Mutations in a minibinder against a Lampropedia helix-hairpin-helix protein

The binder covers a largely helical surface, rich in glutamate and aspartate, on the helix-hairpin-helix DNA-binding motif class 1 domain-containing protein from Lampropedia. All structures and binding effects described here come from computation rather than measurement.

Target sequence, possibly a single domain: MLKKLSALLLLWASMTAALAVDANQASAQELTQIKGIGEATAERIIEEREKAAFADWEDFIERVKGVGEKKAKSLSDAGLTVGGQSLEGPATGN

Starting 65-residue minibinder: QSFREALKNPKVRRRVVLGFRRAERKELTPAVARAFPGLSPKEQARITQRLVNARVRGFKAFLAQ

Co-folded model of the target and the binder:
């Protein structure tokens, strides 16, 4: 039943999007719900995005002190997105 | 050609792009301050960030060739 599987994937993707916490849009309270983001990091995220929205994960890692590559993966696995994208993204083909 | 093979690894490509981003910010921050000395540090940072983002977009396009 390929059509049922496709519908389930679309529904799951919609539910995932509704639960996603995006660095460019989330409130401080929503950010602190991500494991690994405390109050200080949430305030830093909001302060930095006021200068300019985070363009990508590399921008996020550069500007948010205390978040390196390993921490970024942990945050992404916990539901954080940057510009609607997880750190690994869909299987990019690159 | 082996460096292009390494760039297929998303973790390697991310490190390369992050390094490029950091290098560009280091170069552009004082340049923007000299070009726009009458702007506040916050306004200068906004210009710098936009310039860094534009440079990174070009760099990523170059890597994709």
């Amino acid at each position: 039943m390929l059509k049922k599987l496709s519908a389930l994937l679309l529904l799951w993707a919609s539910m995932t999007a509704a639960l996603a916490v995006d660095a460019n849009q989330a409130s401080a309270q929503e950010l602190t719900q991500i494991k690994g983001i405390g109050e200080a990091t949430a305030e830093r995220i909001i302060e930095e995005r006021e200068k300019a929205a985070f363009a990508d994960w590399e921008d996020f890692i550069e500007r948010v002190k205390g978040v390196g590559e390993k921490k970024a993966k942990s945050l992404s696995d916990a539901g954080l997105t940057v510009g609607g994208q997880s750190l690994e993204g869909p299987a990019t083909g690159n | 050609q082996s460096f292009r093979e390494a760039l297929k690894n998303p973790k390697v490509r991310r490190r390369v792009v992050l390094g490029f981003r950091r290098a560009e910010r280091k170069e552009l921050t004082p340049a923007v301050a000299r070009a726009f000395p009458g702007l506040s540090p916050k306004e200068q940072a906004r210009i710098t960030q936009r310039l860094v983002n534009a440079r990174v977009r070009g760099f990523k396009a170059f890597l994709a060739q």

The binder's second helix lies against target Glu58, Asp59, Ile61 and Glu62, while its third reaches target Lys51, Ala52 and Asp56. Each trial mutates the binder, working from the best design so far, and only improvements are carried forward.

1. Arg25Ala removes a second-helix side chain that forms salt bridges with target Asp59 and Glu62 and lies against target Arg63. Following this mutation, the target is predicted to be bound far worse than by the starting design. No reliable pose emerges, but the salt bridges probably outweigh any repulsion from Arg63.

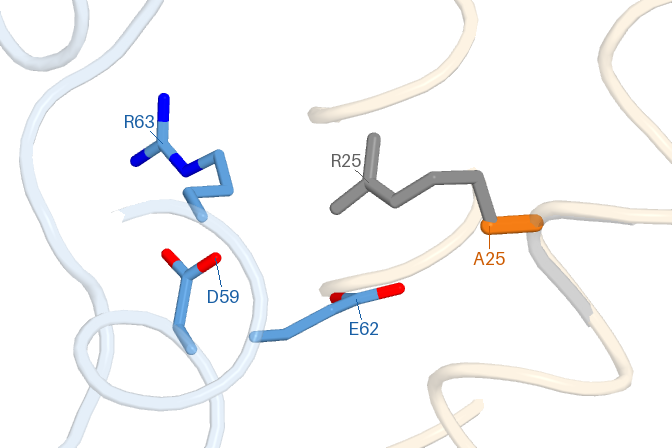
Arg25Ala is overlaid on the earlier pose beside Asp59, Glu62 and Arg63, with the old side chain gray, the new one orange and target residues blue. Here and below, any dashes link polar atoms that lie close in one sampled model; some don't hold up in repeat predictions, and the text doesn't count them.

2. Pro10His and Val56Arg replace residues that graze target Glu88 and Asp56, respectively. Together they make predicted binding much weaker. The binder cannot be placed with confidence, and neither mutation can be singled out.

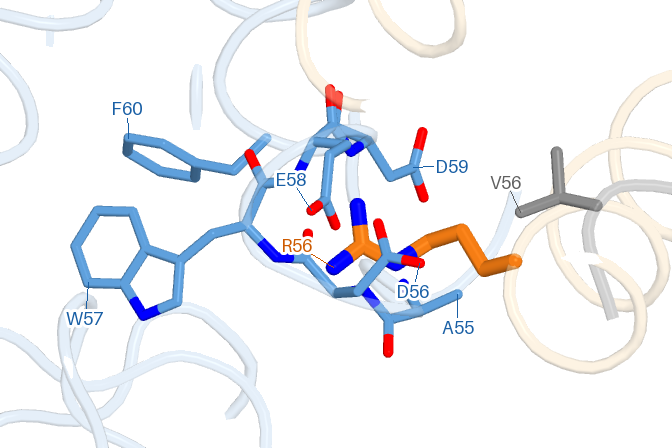
Val56Arg is overlaid on the earlier pose near target Ala55 through Phe60.

3. Pro10Ile alters the same proline, while Gln49Met replaces a third-helix residue that hydrogen-bonds to target Asp59 and rests against target Ala52 and Arg63. After both, the binder is expected to lose affinity. Its pose is uncertain, though methionine's inability to donate that hydrogen bond may contribute.

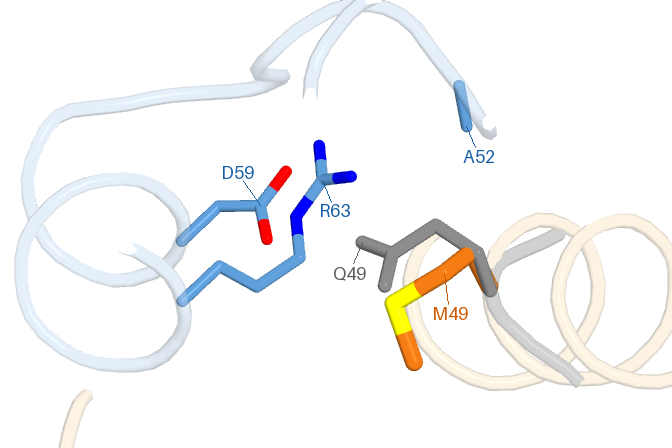
Gln49Met is shown with target Ala52, Asp59 and Arg63.

4. Gln49Glu turns the amide bonded to target Asp59 into a similarly sized carboxylate. The computed verdict is reduced binding. No dependable contacts emerge, but an acid would plausibly repel Asp59 and forfeit the hydrogen bond.

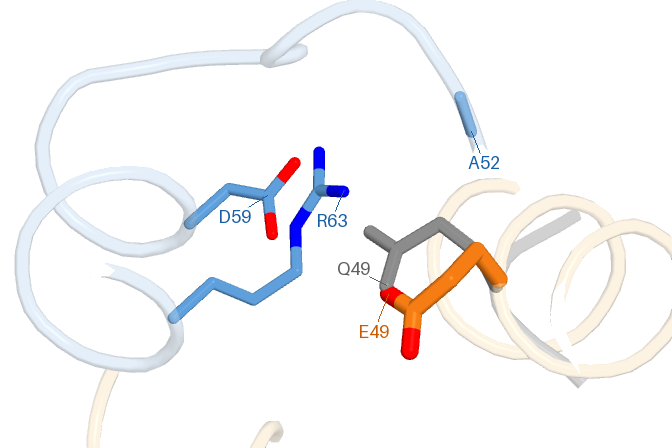
Gln49Glu is shown with target Ala52, Asp59 and Arg63.

5. Leu18Arg replaces a second-helix leucine nestled against target Glu58, Ile61 and Glu62, and Arg50Ser changes a residue without lasting target contact. For this pair, the modelled verdict is unfavorable. The pose is unresolved; a charged group may sit poorly against nonpolar Ile61, although Arg50Ser could also matter.

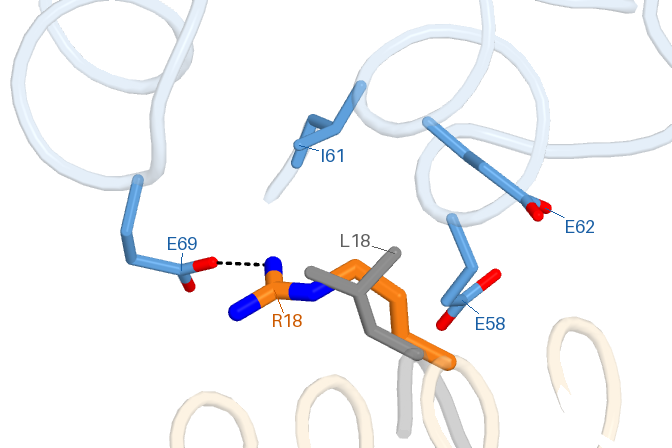
Leu18Arg is shown with target Glu58, Ile61, Glu62 and Glu69.

6. Leu18Ile moves the branch point of that same leucine. In silico, it should raise affinity, and it is carried forward. Ile18 touches target Glu58 and Ile61 but not Glu62, and binder Arg21 loses its salt bridge to target Asp56. These losses do not explain the gain, which may reflect a better-fitting shape.

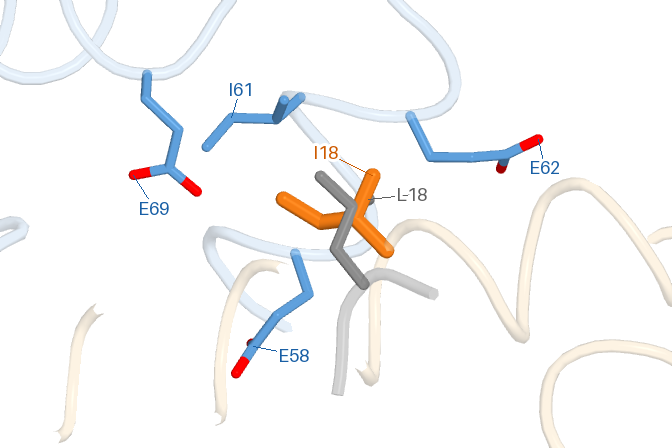
Leu18Ile is shown with target Glu58, Ile61, Glu62 and Glu69.

7. Pro10Asp changes a proline now without stable target contact, and Asn53Thr a residue that brushes target Asp59. The target is predicted to be bound worse than by the best design so far. Asp10 meets target Thr92, Thr53 has no lasting partner, and binder Arg14 loses its salt bridge to target Glu69, which may account for the decline.

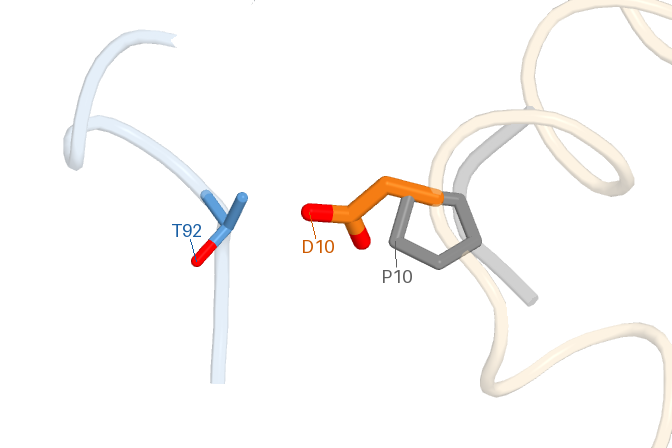
Pro10Asp is shown with target Thr92.

8. Arg25Gln neutralizes the arginine paired with target Glu62, while Arg46Lys shortens a third-helix residue lying against target Lys51. The pair makes modelled binding far weaker. No trustworthy pose results; the lost charge is a likely cause given trial 1, though it is not isolated here.

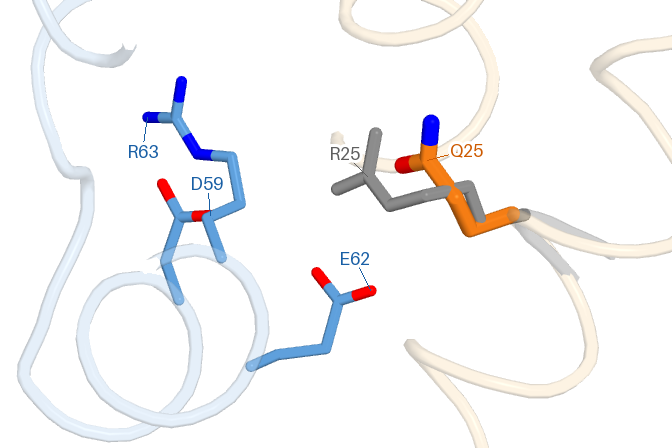
Arg25Gln is overlaid on the earlier pose near target Asp59, Glu62 and Arg63.

9. Ile18Arg, made alone, places a charge where isoleucine touches target Glu58 and Ile61. Afterward, the binder is expected to show a large loss in affinity. Its placement is uncertain, but this spot appears to need a compact nonpolar side chain despite the surrounding acids.

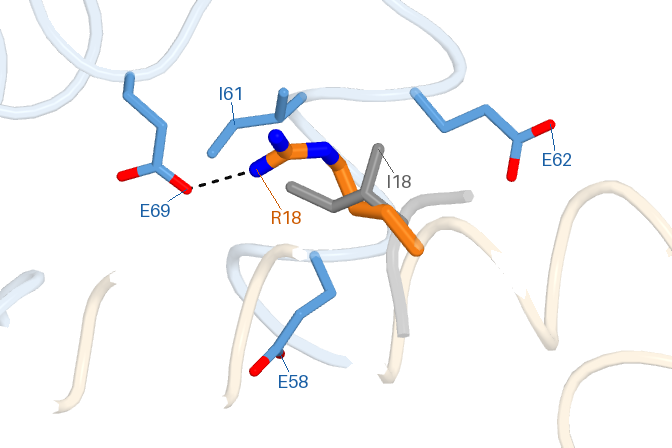
Ile18Arg is shown with target Glu58, Ile61, Glu62 and Glu69.

10. Val52Ile and Ala54Arg alter third-helix residues that have no persistent target contact. The predicted verdict is greatly improved binding, and both are kept. Neither new residue engages the target, but binder Arg15 gains a salt bridge to target Glu69. The effect may be indirect, through helix packing or added positive charge, and cannot be assigned to either mutation.

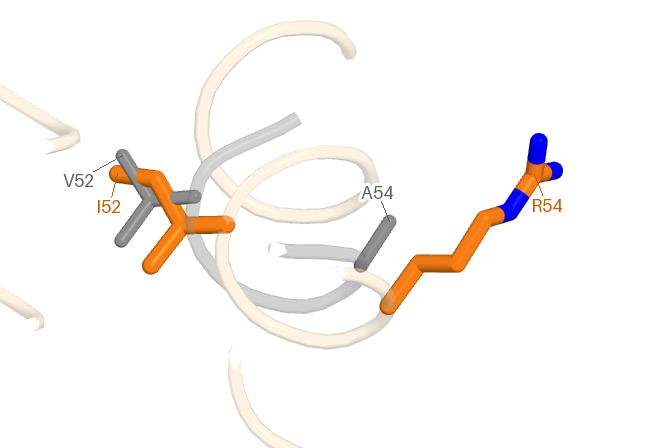
Val52Ile and Ala54Arg are shown, with no target residue near enough to draw.

11. Arg14Tyr replaces an arginine that pairs with target Glu69 and lies along target Glu58 and Leu87, while Val17Lys replaces another neighbor of Glu58. Here the computed verdict is strongly unfavorable. Without a credible pose, the lost salt bridge and the replacement of a small nonpolar contact both remain possible causes.

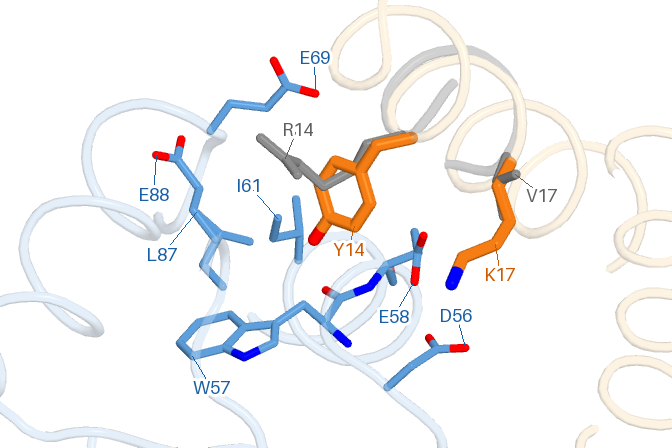
Arg14Tyr and Val17Lys are overlaid on the earlier pose near target residues including Glu58, Glu69 and Leu87.

12. Lys11Asn changes a lysine that skims target Glu69 and Glu88, and Arg15Tyr the arginine newly paired with Glu69. In silico, they should lower affinity sharply. The complex is poorly defined, but removing two positive charges probably weakens attraction to these acids.

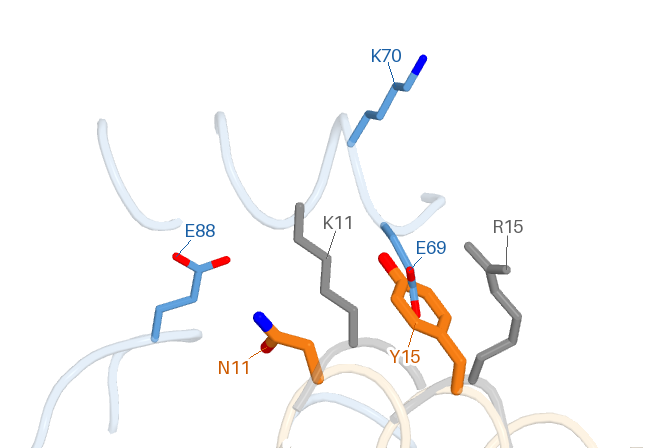
Arg15Tyr and Lys11Asn are overlaid on the earlier pose near target Glu69, Lys70 and Glu88.

13. Arg14Ala and Arg15Lys replace both arginines paired with target Glu69. Following them, the target is expected to be bound far worse than by the best design so far. No firm pose emerges. Alanine cannot supply Arg14's charge or reach, and lysine may imitate Arg15 imperfectly.

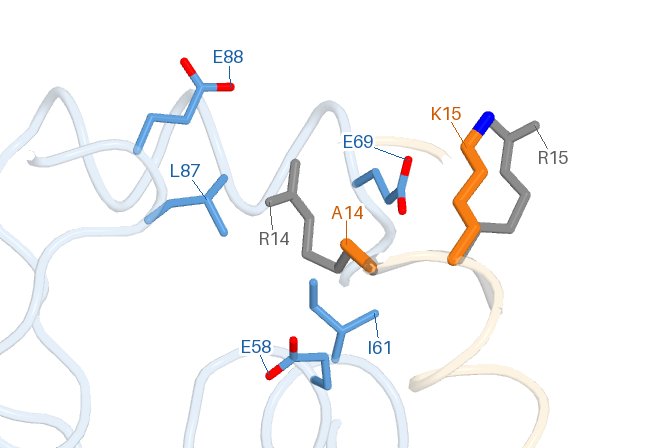
Arg14Ala and Arg15Lys are overlaid on the earlier pose near target residues including Glu58, Glu69 and Leu87.

14. Phe36Met changes a loop residue without stable target contact, and Lys42Leu a third-helix lysine that grazes target Glu50. They make predicted binding stronger and are carried forward. Met36 remains unengaged, while Leu42 rests against target Lys51. Leucine may suit that lysine's hydrocarbon stem better than a like charge does, although Met36 could contribute indirectly.

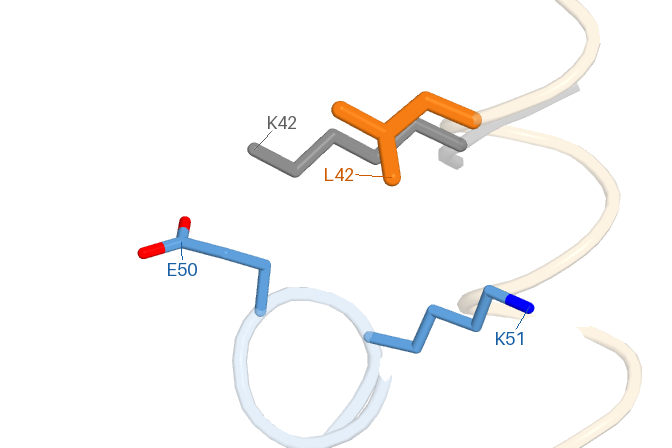
Lys42Leu is shown with target Glu50 and Lys51.

15. Arg25Tyr substitutes an aromatic ring for the partner of target Glu62, while Asn53Ser shortens a residue in marginal contact with target Ala55 and Asp59. After both, the binder shows a large computed loss in affinity. The pose is indeterminate, and the missing salt bridge is again a plausible contributor.

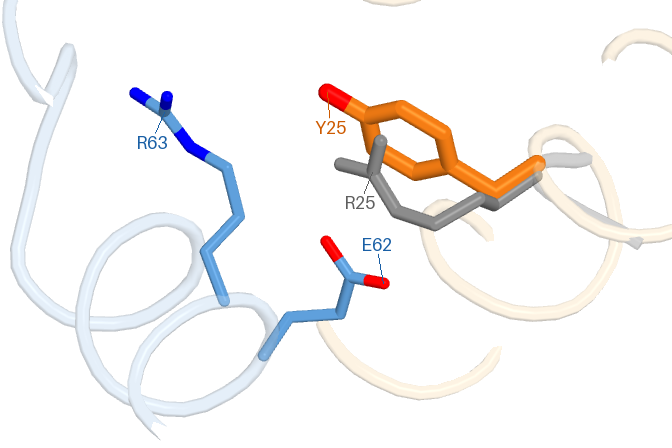
Arg25Tyr is overlaid on the earlier pose near target Glu62 and Arg63.

16. Ile18Arg replaces the isoleucine now touching target Glu58, Ile61 and Glu62, and Gln49Asn shortens the hydrogen-bond donor to target Asp59. The modelled verdict is greatly reduced binding. New contacts cannot be assigned. Ile18Arg sufficed for a large loss in trial 9, so little can be inferred about asparagine.

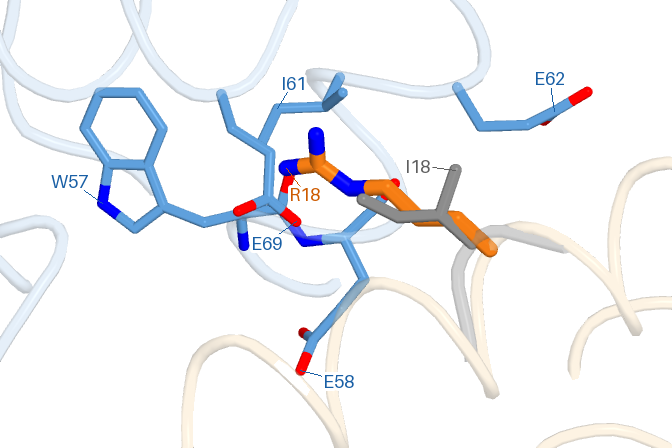
Ile18Arg is overlaid on the earlier pose near target residues including Glu58, Ile61 and Glu62.

17. Arg22Lys exchanges one basic residue for another where the second helix leans on target Glu62. The predicted verdict is about neutral, and arginine stays. Lys22 keeps the contact, suggesting that either long, positive side chain serves.

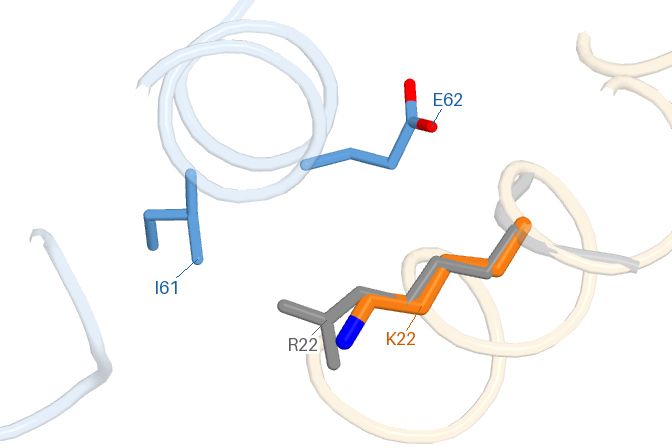
Arg22Lys is shown with target Ile61 and Glu62.

18. Arg25Glu reverses the charge that pairs with target Glu62 beside target Arg63. In silico, it should lower affinity substantially. No reliable pose is found, but any attraction to Arg63 seems insufficient to offset trading a salt bridge for repulsion from Glu62.

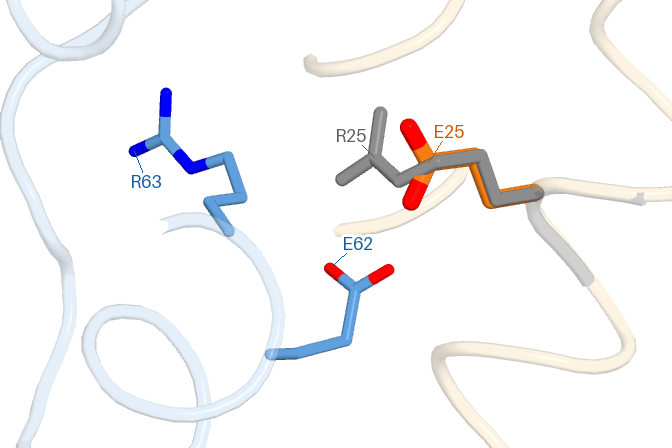
Arg25Glu is overlaid on the earlier pose near target Glu62 and Arg63.

The best design overall comes from trial 14 and carries Leu18Ile, Phe36Met, Lys42Leu, Val52Ile and Ala54Arg. Its interface is modelled with confidence, and it is predicted to bind far better than the starting design.

Final sequence: QSFREALKNPKVRRRVVIGFRRAERKELTPAVARAMPGLSPLEQARITQRLINRRVRGFKAFLAQ

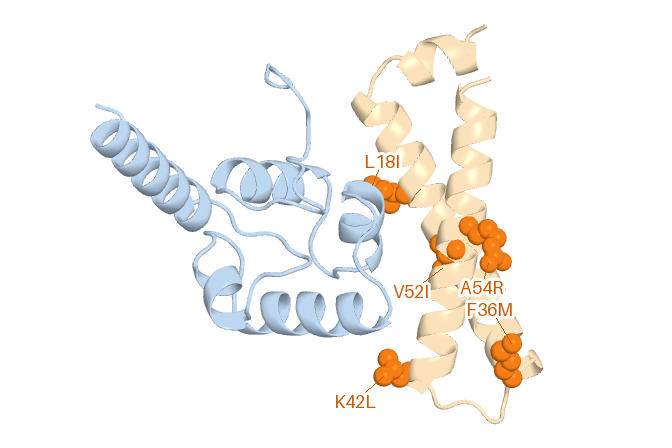
The final complex is shown with the target pale blue, the binder pale orange and side chains that differ from the start as orange spheres.

The predictions favor a positively charged second helix with a nonpolar center. Binder Arg14 and Arg25 pair with target Glu69 and Glu62, respectively, with possible support from binder Arg15, while position 22 accepts arginine or lysine. At binder position 18, beside Val17, isoleucine is preferred to leucine against target Ile61.

On the third helix, the predictions favor a neutral hydrogen-bond donor, Gln49, opposite target Asp59. Binder Leu42, Ala45 and Arg46 gather around target Lys51, and binder Lys60 bridges target Asp56 and Glu58, although none of these four is tested alone. Binder Ile52 and Arg54 are worth retaining together despite lying outside the interface, as is the pair Met36 and Leu42. The changes to avoid are removing the charge at binder position 25, stripping basic residues from the start of the second helix, placing an acid at 49, and putting arginine at 18, however inviting the nearby acids appear.